Editing a nanobody against a Mycobacterium marinum AMP-binding enzyme

A tyrosine on a strand, with an arginine beside it, marked the site on the target, an AMP-binding enzyme from Mycobacterium marinum. The site also took in a largely nonpolar patch built around two consecutive prolines, and a glutamate on a helix.

Target sequence, possibly a single domain of the enzyme: QYLGRADEQVKIRGYRIECGEVTAALTALDGVEQAIVIARDDTPGQPRLVAYYTTTSGTRLDTTDIRTSLSQVLPPYMVPAAFIEIDQLPL

Starting nanobody: QVQLQESGGGLVQAGGSLRLSCAASGSISSINPWTWYRQAPGKQREWVATMYDDGSTDYASSVEGRFTLSRDNAKNTVYLQMNSLKPEDTAVYYCNLKDEEGSYWGQGTQVTVSS

Every structure and binding outcome here came from computational prediction, and none was measured. Residues are numbered sequentially along each chain, not by an antibody scheme.

In the starting model, the binder's framework residues Y37, Q44 and W47 covered the target's stretch from Q72 to P76. CDR1 and CDR2 lay against target Y15, P76 and Y77, while CDR3 formed salt bridges with target R16 and E21.

The first variant combined D58->I in CDR2 with K98->Y and E100->D in CDR3. D58 had rested on target P76, K98 had touched target R16 and paired with E21, and E100 had paired with R16. The set was predicted to be severely damaging, and no reliable pose emerged. Removing one salt bridge and shortening the partner in another may have contributed, although the edits could not be separated.

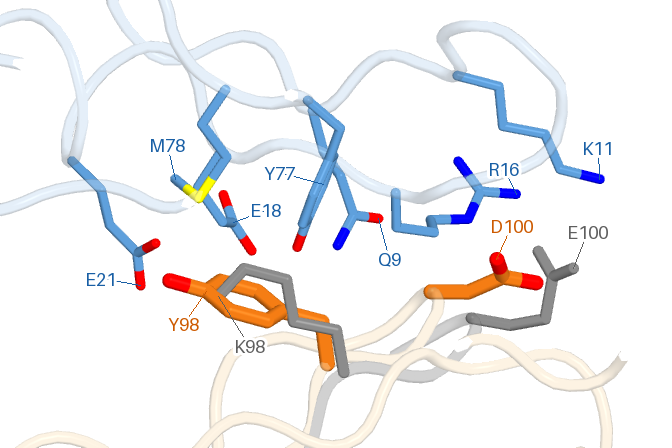
K98->Y and E100->D overlaid on the earlier pose, with old side chains gray, new ones orange and target residues, including R16 and E21, blue. These views use one predicted model apiece and draw its polar contacts as dashes; the description keeps to bonds found in a majority of the models.

T35->Q in CDR1 came with Y52->W in CDR2. T35 had made no lasting contact, whereas Y52 had lain against target Y15 and Y77. Predictions rated the pair highly damaging. The binder could not be placed with confidence, possibly because one or both larger side chains lacked room.

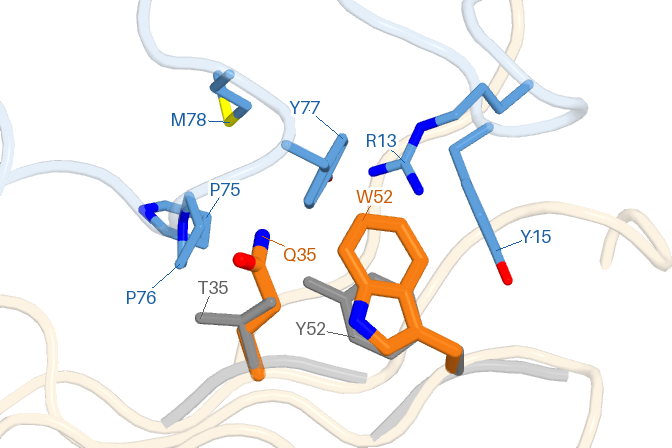
Y52->W and T35->Q overlaid on the earlier pose, near target Y15, P75 and Y77.

G102->D and S103->D put two acids into CDR3, where G102 had grazed target Q9 and E18 and S103 had hydrogen-bonded to E21. This variant was predicted to be advantageous and became the best design so far. Binder D102 and D99 each gained a backbone hydrogen bond to target R16, while N32 lost its bond to the backbone of target G14. D103 sat near the like charge of E21, so a better fit around the arginine may have outweighed some repulsion.

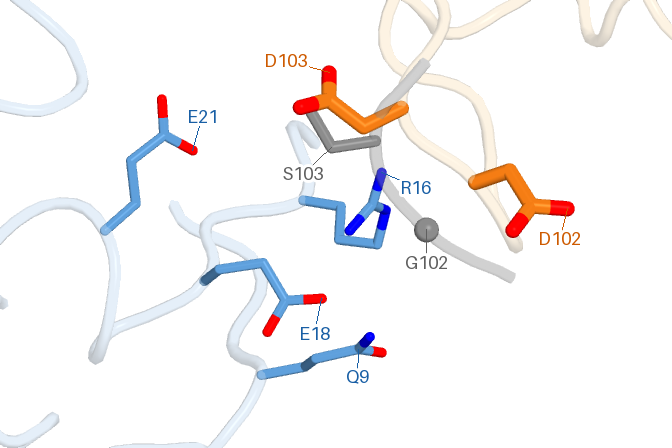
G102->D and S103->D with target Q9, R16, E18 and E21.

On that design, D53->H, D54->A and D58->Y in CDR2 joined D102->E. D53 and D102 had made backbone hydrogen bonds to target Y15 and R16 respectively, D58 had touched P76, and D54 had no regular partner. The predicted effect was strongly damaging. With no dependable pose, the cause remained open, though CDR2 had lost three acids at once.

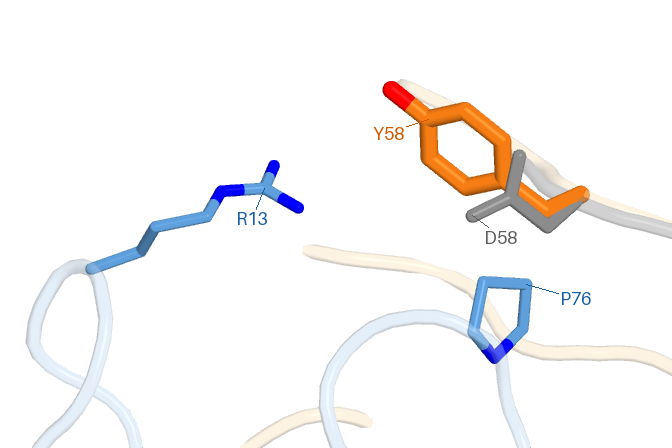
D58->Y overlaid on the earlier pose, beside target R13 and P76.

Next came P33->V in CDR1, with S56->D and D58->E in CDR2. P33 had sat against target Y15 and Y77, D58 against P76, and S56 had no stable contact. Predicted to be advantageous, all three edits were carried forward. V33 and E58 kept the same partners, D56 stayed free, and binder Y52 now also reached target R13. Valine may have suited the two tyrosines by staying compact and nonpolar while lifting proline's backbone constraint, but it was not tested alone.

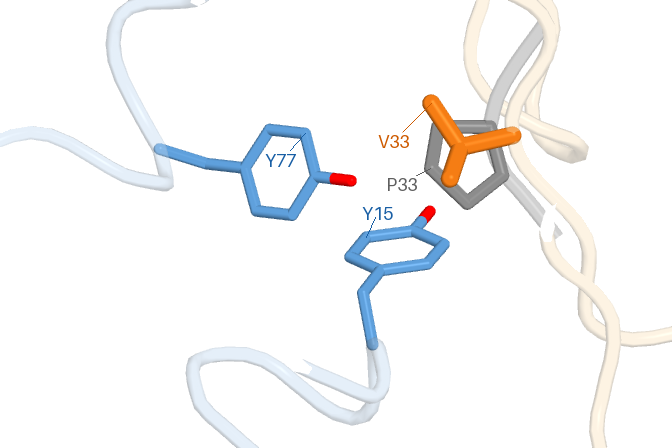
P33->V with target Y15 and Y77.

V33->P, D53->S and D103->R followed. V33 had touched both target tyrosines, D53 had hydrogen-bonded to Y15 and leaned on it, and D103 had lain near E21. Together they were predicted to be very damaging. R103 formed a salt bridge with target E21, but binder K98 left E21 and M78 for E18, and contact with Y15 thinned. The arginine seemed to compete with the lysine for the same acid.

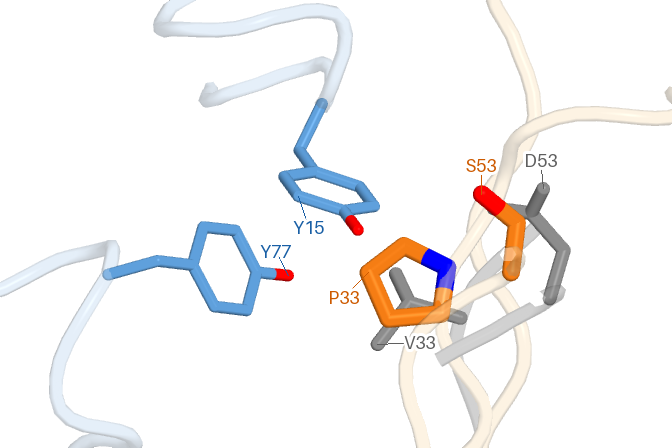
V33->P and D53->S beside target Y15 and Y77.

I31->V in CDR1 and D53->S shortened two side chains that had both touched target Y15. The pair was predicted to be tolerated, with no clear gain, and was not kept. V31 still rested on the tyrosine and S53 still hydrogen-bonded to it, which probably explained the unchanged result.

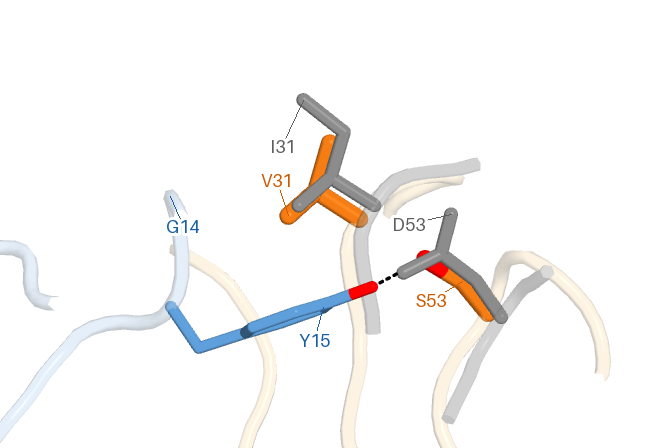
I31->V and D53->S with target G14 and Y15.

Another variant carried N32->Y, E100->K, D102->T and D103->I. N32 had only brushed target Y15, E100 had by now paired with K11, D102 had bonded to R16, and D103 had neighbored E21. The combination came out as heavily damaging in prediction. I103 reached target E18, but the K11 salt bridge and the bond from position 102 disappeared, along with some packing on target R13, Y15 and M78. A more positive CDR3 plausibly fitted poorly beside target K11 and R16.

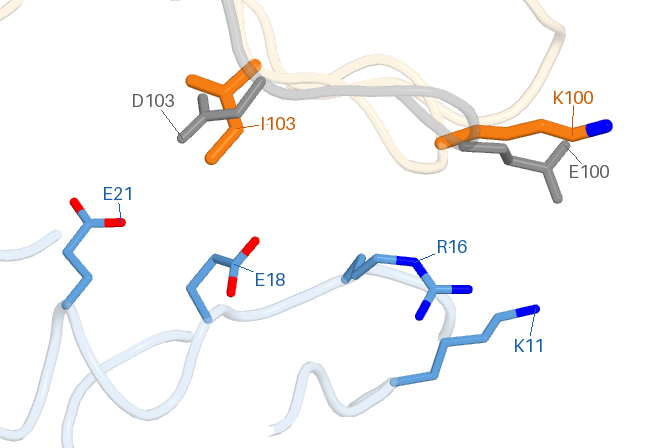
D103->I and E100->K among target K11, R16, E18 and E21.

E58->D and D103->S restored two starting residues, where E58 had touched target P76 and D103 had sat close to E21. The reversions were predicted to be tolerated, leaving the best design so far in place. D58 still met the proline, S103 had no regular partner, and binder D102 lost its backbone bond to target R16. Either acid appeared to serve at 58, and relief of the repulsion may have offset the lost bond.

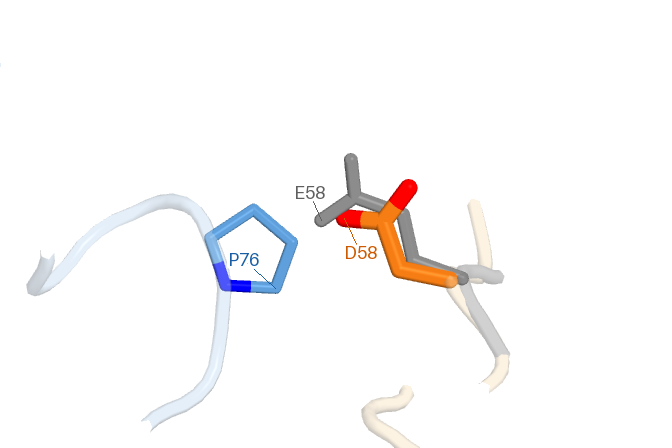
E58->D beside target P76.

V33->L, E58->D, K98->G and D103->E were then made together. V33 had contacted the target tyrosines, E58 had touched P76, K98 had bridged to E21 while lying on M78, and D103 had been near E21. A strongly damaging effect was predicted. L33, D58 and E103 kept the same neighbors, but G98 made no lasting contact, and binder E100 and Y52 let go of target K11 and R13 respectively. Exchanging the lysine for flexible glycine may have loosened CDR3.

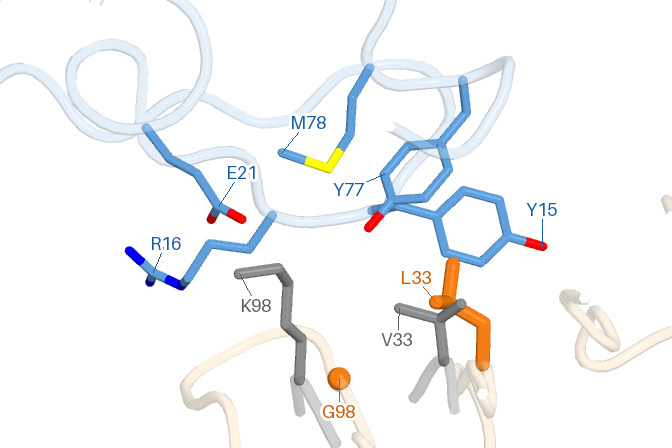
V33->L and K98->G with target Y15, E21, Y77 and M78.

N32->T, D99->G and D102->S altered one residue that had skimmed target Y15 and two that had made backbone bonds to R16. This set was predicted to be markedly damaging. Both bonds vanished and binder K98 slipped off target M78, although E100 gained a backbone bond to R16. Side chains influence backbone shape, so the aspartates may have held the loop in position as well as complementing the arginine's charge.

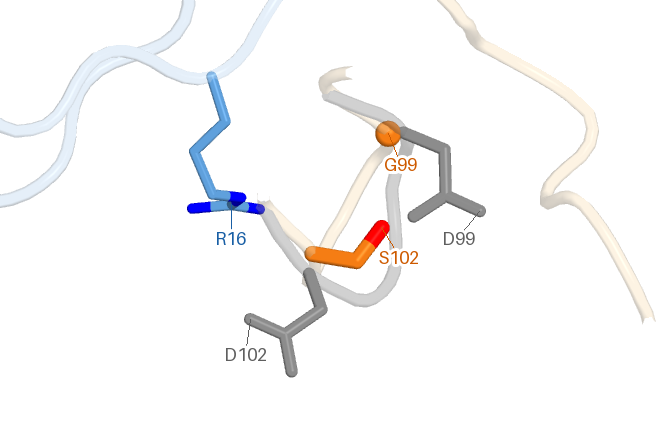
D99->G and D102->S near target R16.

Within CDR1, V33->M was paired with T35->Y. V33 had lain on target Y15 and Y77, and T35 had just reached P75. The prediction was severely damaging, with no trustworthy pose. Crowding was a reasonable guess, consistent with the earlier variant that enlarged position 35.

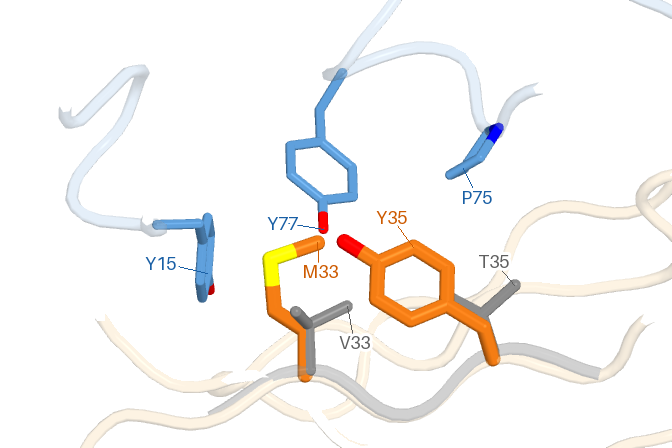
V33->M and T35->Y overlaid on the earlier pose, with target Y15, P75 and Y77.

D53->E and D103->Y replaced an aspartate bonded to target Y15 and another close to E21. The two were predicted to be highly damaging. Y103 touched E21 and hydrogen-bonded to it, while binder K98 lost both E21 and M78. E53 made no hydrogen bond to Y15, and binder I31 came away from that ring. As with arginine, a large residue at 103 appeared to displace K98.

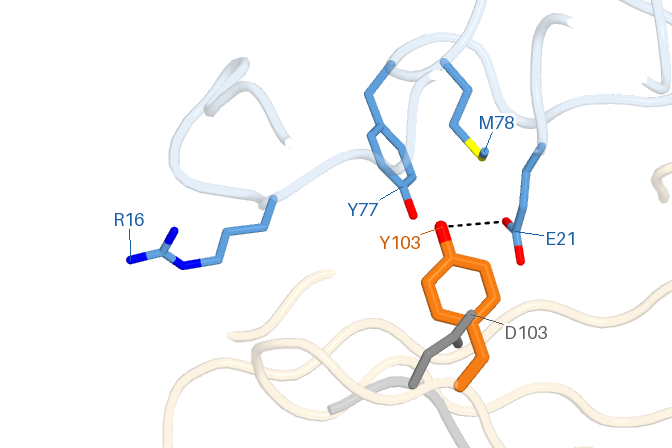
D103->Y with target R16, E21, Y77 and M78.

E58->I and E101->Q neutralized two glutamates, of which E58 had rested on target P76 and E101 had grazed R16. Modelling found this very damaging and gave no reliable pose. Each variant with a hydrophobic residue at 58 had ended that way, hinting at a preference for an acid, though the proline contact did not explain why and other edits were always present.

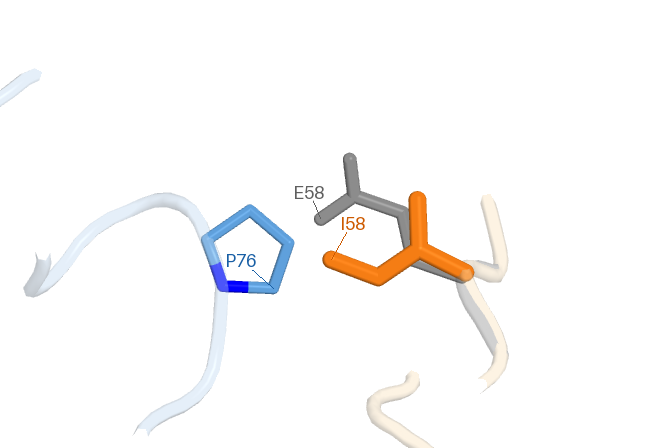
E58->I overlaid on the earlier pose, next to target P76.

V33->E was tried with T50->M in CDR2. V33 had touched both target tyrosines, and T50 had lightly met P75. The variant was predicted to be strongly damaging. E33 hydrogen-bonded to target Y77, M50 pressed against that ring, and binder W47 gained contacts, yet Y52 lost target R13 and Y77 and K98 lost M78. The longer side chains may have taken over Y77 at the expense of more useful packing.

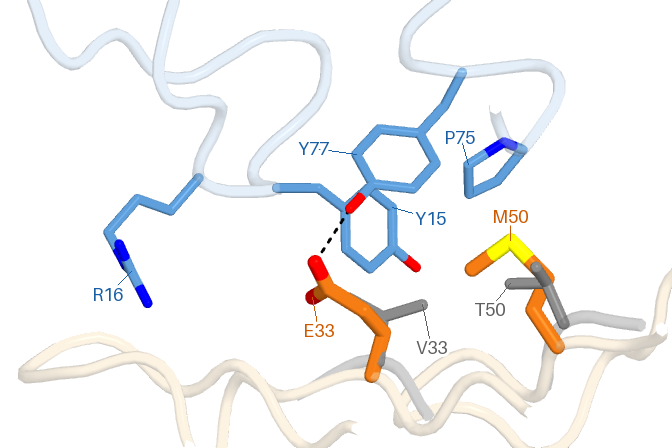
V33->E and T50->M with target Y15, R16, P75 and Y77.

I31->V, N32->H, D53->S and D54->Q all lay around target Y15. I31 had packed against it, D53 had hydrogen-bonded to it, and the other two had only brushed it. The four were predicted to be advantageous and gave a new best design so far. V31 kept its contact, H32, S53 and Q54 lay at the tyrosine's fringe, and binder T50 settled onto target P75. Since I31->V with D53->S had changed little, H32 or Q54 probably contributed, but their contacts did not show how.

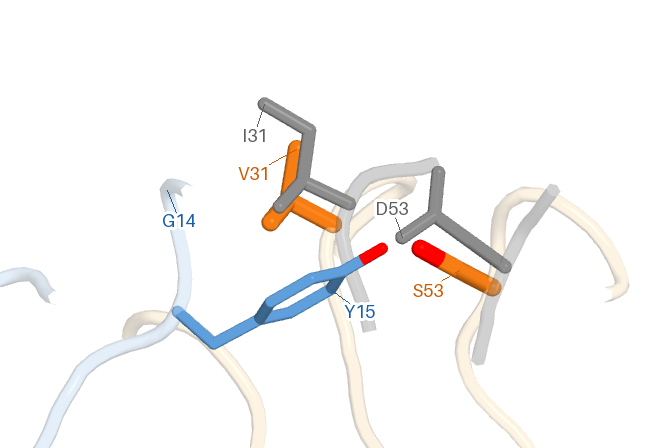
I31->V and D53->S beside target G14 and Y15.

K98->A and D99->E were made on that design. K98 had engaged target E21 and M78, and D99 had made a backbone bond to R16. The pair was predicted to be damaging, though less so than the earlier setbacks. E99 kept the bond, whereas A98 only skimmed target R16 and Y77, making the missing lysine the likelier cause.

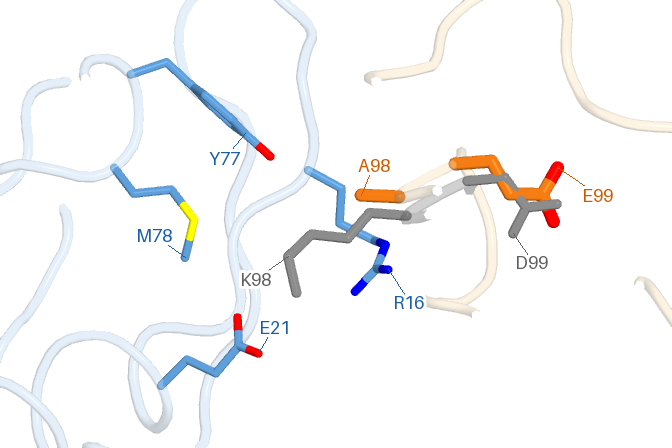
K98->A and D99->E with target R16, E21, Y77 and M78.

Y52->W was combined with D102->S. Y52 had hydrogen-bonded to target R13 and nestled against R13, Y15 and Y77, while D102 had bonded to R16. The predicted result was severely damaging, and the binder could not be confidently placed. Tryptophan is bulkier than tyrosine and lacks its hydroxyl, which may have mattered, but both edits had already appeared in damaging variants and neither was isolated.

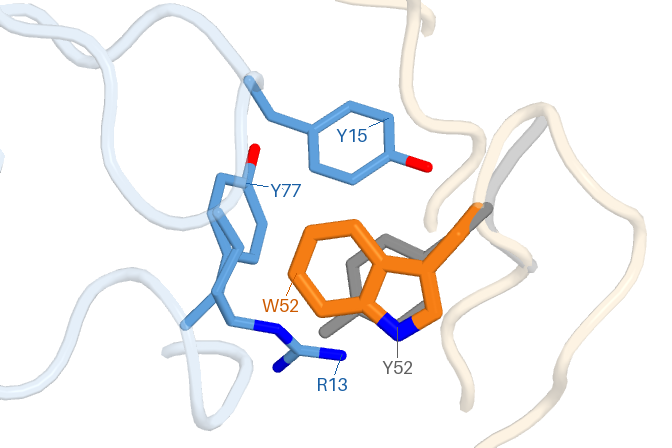
Y52->W overlaid on the earlier pose, among target R13, Y15 and Y77.

The best design overall carried I31->V, N32->H, P33->V, D53->S, D54->Q, S56->D, D58->E, G102->D and S103->D. Together these were predicted to be strongly advantageous over the start, with a confidently modelled interface.

Final nanobody: QVQLQESGGGLVQAGGSLRLSCAASGSISSVHVWTWYRQAPGKQREWVATMYSQGDTEYASSVEGRFTLSRDNAKNTVYLQMNSLKPEDTAVYYCNLKDEEDDYWGQGTQVTVSS

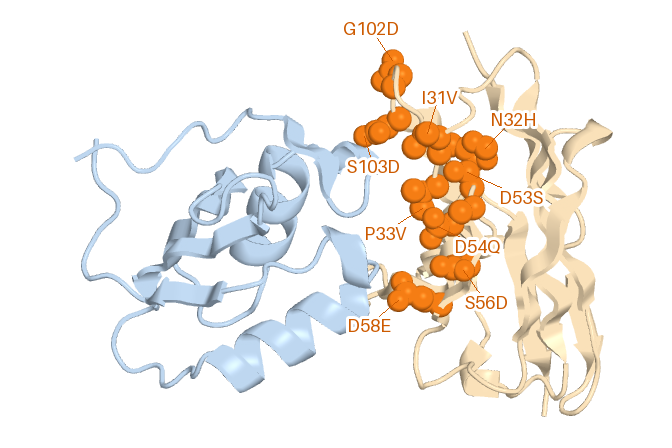
The whole final complex, with the target pale blue, the binder pale orange and side chains that differ from the start as orange spheres.

The predictions favored a binder that covered the target's V73 to P76 patch with Y37, Q44, W47 and T50, although the three framework residues were never varied. Around target Y15 and Y77, they favored compact nonpolar side chains at binder positions 31 and 33, and a tyrosine at 52 that also reached target R13. Either acid served at 58, against target P76. In CDR3, they favored a lysine at 98 for target E21 and M78, followed by an acidic stretch in which E100 paired with target K11 and D99 and D102 made backbone bonds to R16.

The changes to avoid, all inferred from combined edits, were larger residues at binder positions 33, 35, 50 and 52, a hydrophobic residue at 58, loss of K98, and removal of acids from 99 to 102. At 103, the predictions preferred a small serine or aspartate to a large residue that could take target E21 from the lysine.